The target was a restriction endonuclease from unclassified Eubacteriales, possibly a single domain of it: MDGREFERFCAMLLQKNGFTKVQLTQASGDQGVDILAEKGGVQYAIQCKCYSSDLGNTPVQEVNAGRMIYGRHVGVVMTNRYFTRGAKEAAAQTNVLLWDRDTMKDFMRNI

Starting antibody Fv, numbered sequentially along each chain: VH: QVQLQHSGGGLEQPGGSLRISCAASGFTLSSGFMSWVRQAPGKGLQWVSTISLKKNRIHYADSVRGRFTVSRDTSKNMVYLQMNSLRVEDTALYYCVKDEKGNDFWGQGTLVTVSS VL: DIQMTQSPATLSVSPGETVTLSCRASQSIFYNLAWYRHKAGQAPMILVSGAVNRASGAPARFSGSGYGTEFTLTITSLQSEDFAVYYCLQDLPAQLTFGQGTKVEVK

All structures and binding changes described here were computational predictions, and none was measured at the bench.

VH D99Y + VL N32S gave weaker predicted binding than the starting design, which served as the template. The edits replaced a CDR-H3 carboxylate with an aromatic ring and shortened a polar side chain in CDR-L1. Neither design could be placed reliably on the target, so no contact could be blamed. The template was unchanged.

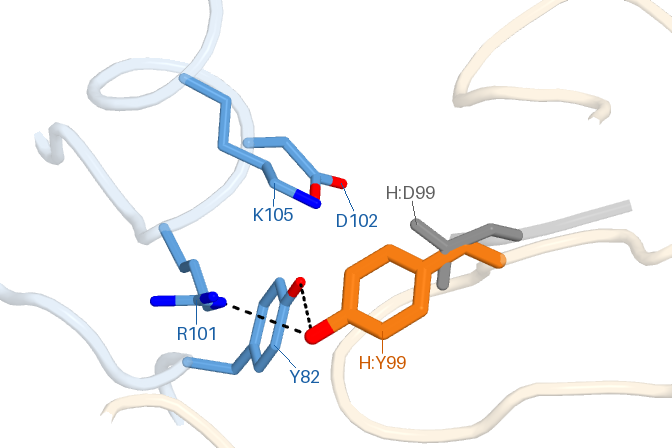
VH D99Y is shown with the old side chain in gray, the new one in orange, and target Y82, R101, D102 and K105 in blue. Here and below, any dashes link polar atoms that lie close in one sampled model; the text counts only contacts that most of the models share.

VH S52N + VL N32G was predicted to be harmful and was dropped. A small CDR-H2 hydroxyl became an amide, while CDR-L1 lost an amide. Glycine can loosen a loop, but the binding mode was too uncertain to say whether that mattered.

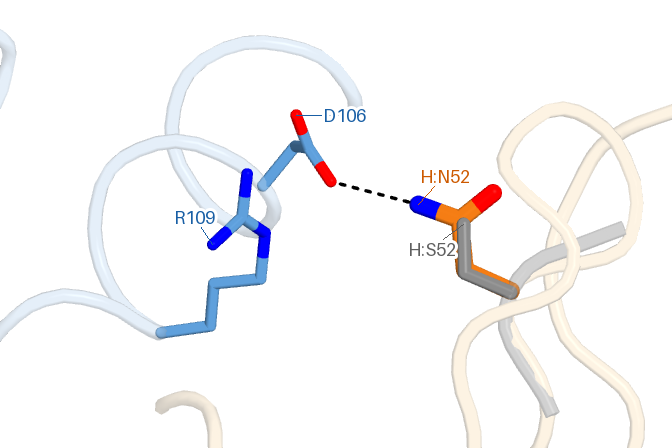
VH S52N is shown with target D106 and R109.

VH G32P + VL F30Y produced a predicted loss against the template. Proline restricted the CDR-H1 backbone where glycine had allowed freedom, and tyrosine added a hydroxyl to a CDR-L1 ring. Without a dependable model of the complex, the cause stayed open.

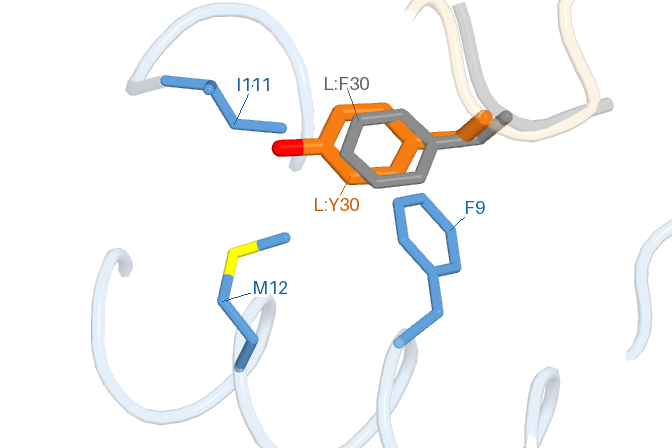
VL F30Y is drawn with target F9, M12 and I111.

With VH F33W + VH S52N, predicted binding was weaker. This variant enlarged a CDR-H1 aromatic and repeated the CDR-H2 amide, and its position on the target was unresolved. Both variants carrying VH S52N had fallen behind the template, but each included another edit, so the asparagine could not be singled out.

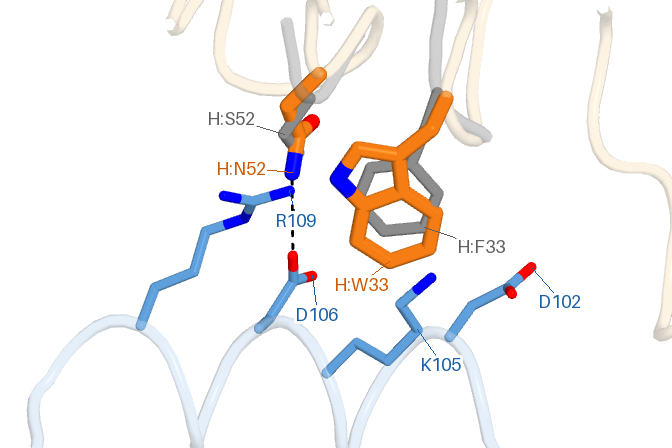
VH F33W + VH S52N is shown with target D102, K105, D106 and R109.

VL F30Y + VL Y31E was expected to reduce affinity and was set aside. The edits made adjacent CDR-L1 positions more polar, one by adding a hydroxyl and the other by trading a ring for a negative charge. Losing hydrophobic surface may have been costly, although there were no trustworthy contacts to check this against.

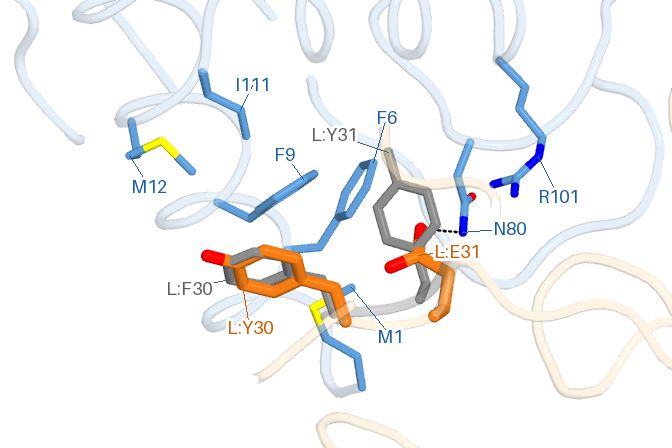
VL F30Y + VL Y31E appears among target residues including F6, F9, N80 and R101.

VH E100Y + VL Y31L also came out as a predicted loss. CDR-H3 exchanged an acid for an aromatic, and VL position 31 became aliphatic. Leucine kept hydrophobic character but lacked the flat face and hydroxyl of tyrosine. The modelled complex was too doubtful to explain the result.

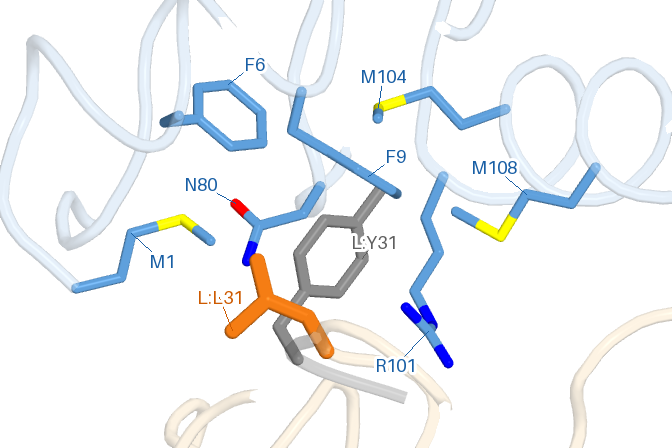
VL Y31L is shown with target residues including M1, F6, F9 and M104.

For VH F33Y + VH N103I, predicted binding was weaker than for the template. The CDR-H1 ring gained a hydroxyl, and a CDR-H3 amide gave way to a branched hydrocarbon. The Fv still had no well-defined orientation on the target, and neither edit was kept.

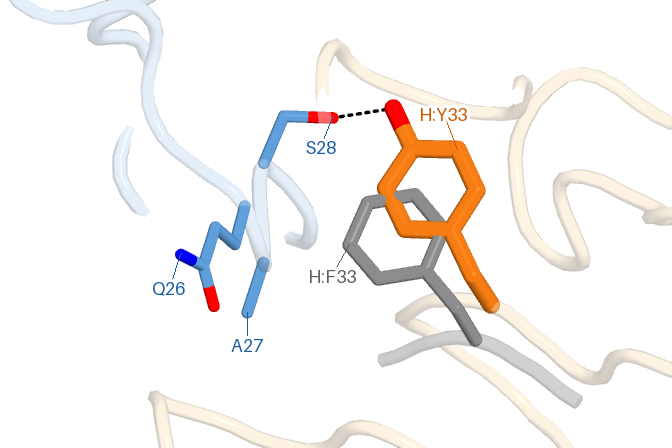
VH F33Y is shown with target Q26, A27 and S28, with the template superimposed on the variant's pose.

VL Y31D + VL N32D was predicted to be harmful. Two neighboring carboxylates replaced a ring and a neutral amide in CDR-L1. Such charges are expensive to bury without positive partners, but this remained a general argument because the interface was undefined.

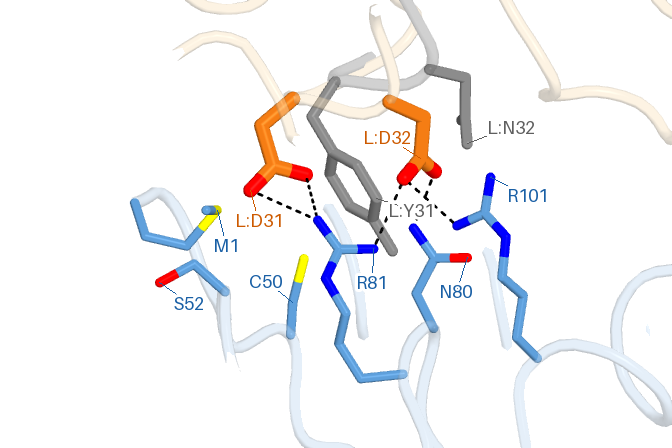
VL Y31D + VL N32D is shown with target C50, S52, N80, R81 and R101, with the template overlaid on the variant's pose.

VH E100K + VL Y31W led to a predicted loss. It reversed a CDR-H3 charge and enlarged the CDR-L1 ring, again without a credible binding mode. Acidic, aliphatic and larger aromatic replacements for VL Y31 had now all been rejected. That hinted at a preference for tyrosine, though none had been tested alone.

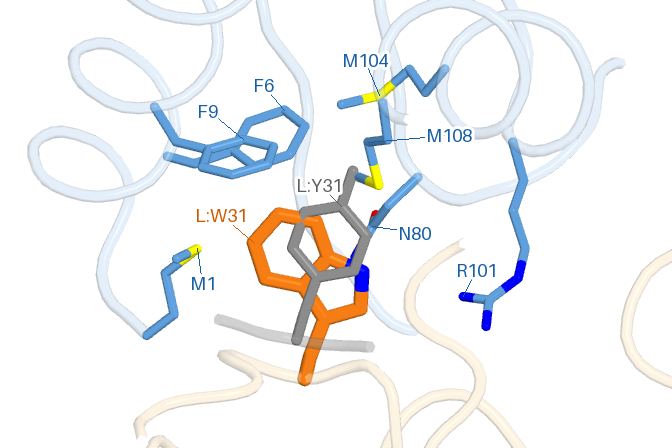
VL Y31W is drawn with target residues including F6, F9, M104 and M108.

VH D99N + VL L92A was expected to reduce affinity, so the starting design remained the template. Asparagine removed the CDR-H3 charge while preserving its shape, and alanine trimmed a hydrophobic side chain in CDR-L3. No reliable contacts were available to distinguish their effects.

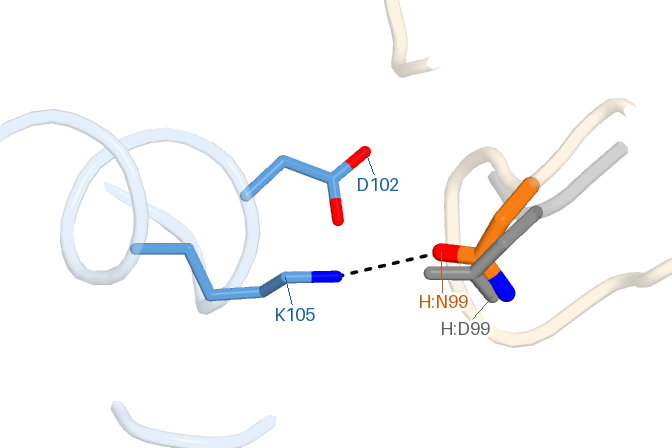
VH D99N is shown with target D102 and K105.

VH K54R + VL P93S gave a large predicted gain. Unlike the starting design, this variant adopted a well-defined position on the target. VH R54 in CDR-H2 formed a salt bridge with target D106, and the backbone of VL S93 in CDR-L3 hydrogen-bonded to target R109, about one helical turn away.

Arginine offers a broader hydrogen-bonding group than lysine, which may have suited the carboxylate. Replacing proline may have let CDR-L3 turn its backbone toward the helix. Either edit, or both, could have been responsible, and the pair was carried forward in the new template.

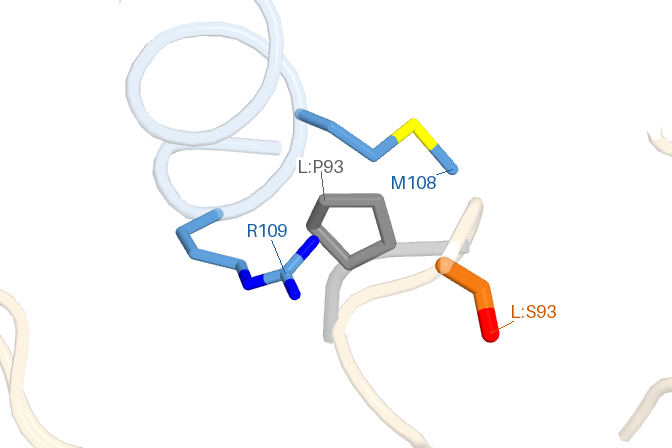
VL P93S is shown with target M108 and R109, with the earlier binder superimposed on the variant's pose.

VH H59G + VL D91I made predicted binding much weaker. In the template, VH H59 in CDR-H2 lay against target R109 and hydrogen-bonded to its backbone, while VL D91 in CDR-L3 formed salt bridges with target R101 and K105. Glycine removed the ring, isoleucine offered only hydrocarbon to those positive charges, and the variant could no longer be placed with confidence. At least one of the original side chains probably anchored the complex. Both were retained.

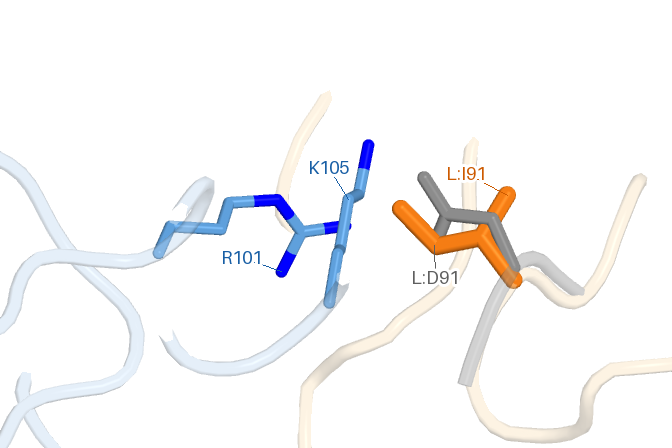
VL D91I is shown with target R101 and K105, with the variant overlaid on the template's pose.

VH D104F + VL A94L was predicted to be helpful. VL A94 had rested against target R109, and the longer leucine reached target K105 as well. Lysine and arginine have hydrocarbon stems beneath their charged tips, which plausibly gave leucine a suitable surface. In CDR-H3, VH D104 had made no consistent contact, and phenylalanine only grazed target R101.

Elsewhere, VH D99 gained a salt bridge with target R101, and the framework residue VL Y67 met target M1. VH R57 lost its packing and hydrogen bond with target N110 and ended up near the like charge of target R109, while VH H59 lost its hydrogen bond to the backbone of that same arginine. The benefit could therefore have come from local packing or from a wider adjustment of the interface. Both edits entered the template.

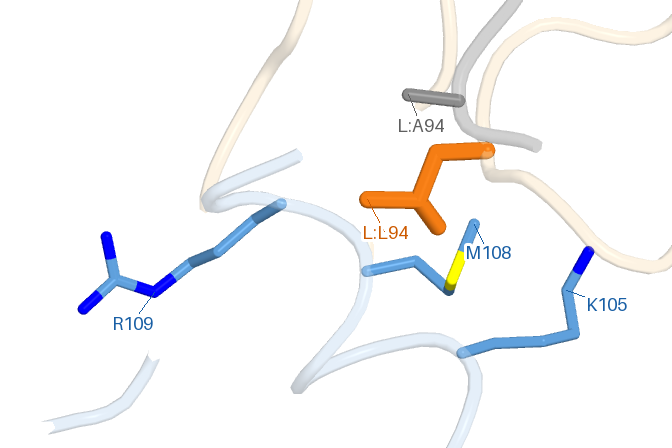
VL A94L is drawn with target K105, M108 and R109.

VH F33H + VL L94F resulted in a predicted loss. VH F33 had packed across target D102, K105 and D106. Histidine kept the first two contacts and exchanged the packing on D106 for a hydrogen bond. At VL position 94, phenylalanine still lay against target R109 but no longer against K105.

The backbones of VL D91 and VL S93 also lost their hydrogen bonds to target K105, and VH K55 no longer packed against target D106. One reading was that the rigid ring fitted CDR-L3 less well than leucine around target K105, and that the histidine's new bond did not compensate. The template was kept.

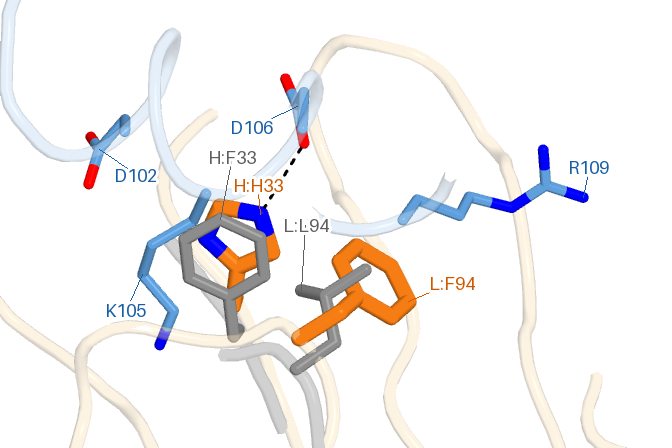
VH F33H + VL L94F is shown with target D102, K105, D106 and R109.

VH G32V + VL L94K was expected to reduce affinity sharply. In the template, VH G32 had only brushed target D102, whereas VL L94 had packed against target K105 and R109. The variant had no dependable binding mode. Placing a lysine beside those basic residues probably introduced repulsion, but valine could also have strained CDR-H1 or crowded target D102. The other replacement tried for VH G32, proline, had likewise been part of a predicted loss. Neither edit was adopted.

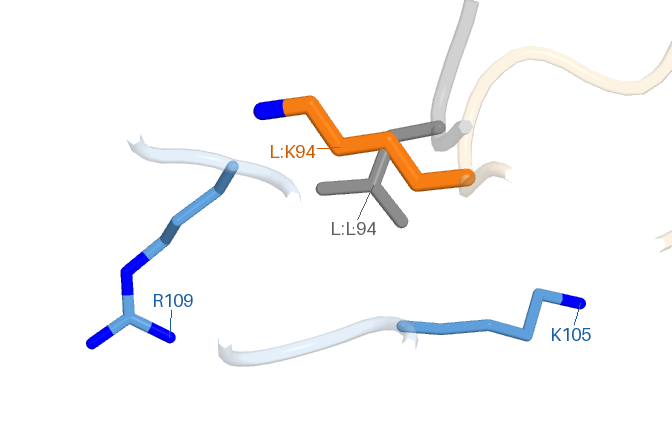
VL L94K is drawn with target K105 and R109.

With VH S52Y + VL N32Q, predicted binding was stronger. VH S52 had hydrogen-bonded to target D106, and tyrosine instead packed against both target D102 and D106. VL N32 had made only glancing contact with target N80 and R101. Glutamine, longer by one methylene, lay against target N80 and hydrogen-bonded to its side chain and backbone.

Around the tyrosine, VH R57 gained a salt bridge with target D106, while VH R54 lost its own bridge to that residue and its hydrogen bond to target T103. VH F33 also stopped packing against target D106. Added reach may have helped at either edited site. That would fit the earlier predicted losses with asparagine at VH 52 and with serine, glycine or aspartate at VL 32, although those were paired edits on a different template. This variant became the template.

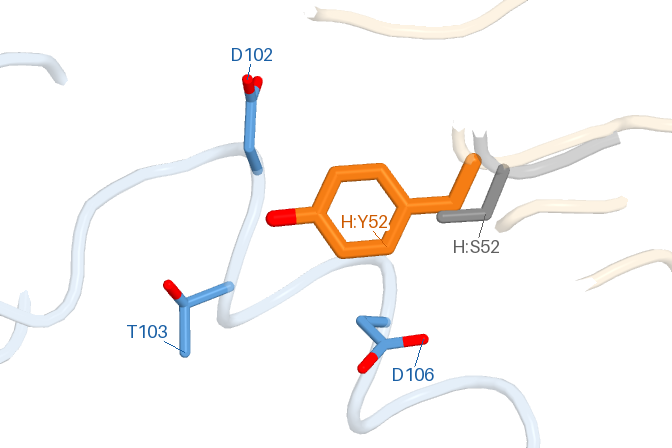
VH S52Y is shown with target D102, T103 and D106.

VH K101I + VL V52Y was predicted to be harmful. Isoleucine in CDR-H3 packed against target Y82 as lysine had, and tyrosine in CDR-L2 only skimmed target S52, like the valine before it. The larger ring thus added no new contact, while VL Y67 lost its packing against target C50. That may have contributed, but the contacts at the edited positions did not explain the result, and both edits were discarded.

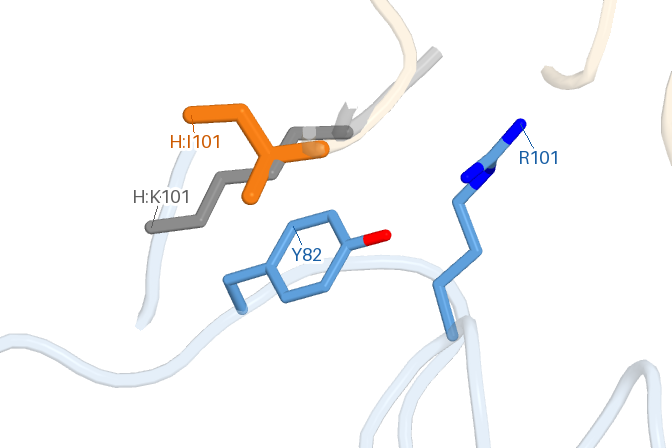
VH K101I is drawn with target Y82 and R101.

The best design overall carried VH S52Y + VH K54R + VH D104F + VL N32Q + VL P93S + VL A94L. Its predicted binding was much stronger than that of the starting design, and its interface was modelled with confidence.

Final sequence: VH: QVQLQHSGGGLEQPGGSLRISCAASGFTLSSGFMSWVRQAPGKGLQWVSTIYLRKNRIHYADSVRGRFTVSRDTSKNMVYLQMNSLRVEDTALYYCVKDEKGNFFWGQGTLVTVSS VL: DIQMTQSPATLSVSPGETVTLSCRASQSIFYQLAWYRHKAGQAPMILVSGAVNRASGAPARFSGSGYGTEFTLTITSLQSEDFAVYYCLQDLSLQLTFGQGTKVEVK

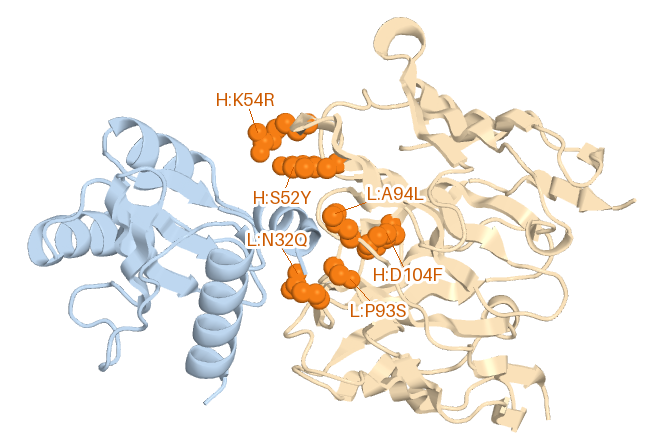
The whole final complex is shown with the target in pale blue, the binder in pale orange, and the side chains that differ from the start as orange spheres.

Taken together, the predictions favored a binder that met the target's charged helix, from R101 to R109, with both complementary charge and close packing. Acids at VH 99 and VL 91 paired with target R101, and an arginine in CDR-H2 paired with target D106, a role that passed from VH R54 to VH R57. Aromatic rings at VH 33 and VH 52 covered target D102, K105 and D106 between them. Histidine at VH 59 lay against target R109, and leucine at VL 94 spanned target K105 and R109. The CDR-L3 backbone, with serine in place of proline at VL 93, hydrogen-bonded to target K105.

Beside that helix, the favored design used hydrophobic side chains and neutral hydrogen-bonding groups. VL F30 contacted target E5, F6, F9 and C50, with VL L92 also on F9. VL Y31 lay along the target loop from C50 to S52, supported by VL Y67 on C50. Glutamine at VL 32 reached target N80, while VL S28 hydrogen-bonded to target E5 and VL N53 to the backbone of target S52. VH K101 added packing against target Y82.

Because every edit was tested with a partner, the cautions for single positions remained inferences. The largest predicted losses came from removing VH H59 together with the acid at VL 91, and from placing a positive charge at VL 94 together with valine at VH 32. The predictions also leaned against an aromatic ring at VL 94, against shortening or acidifying VL 32, and against replacing VH F33, VH D99, VL F30 or VL Y31.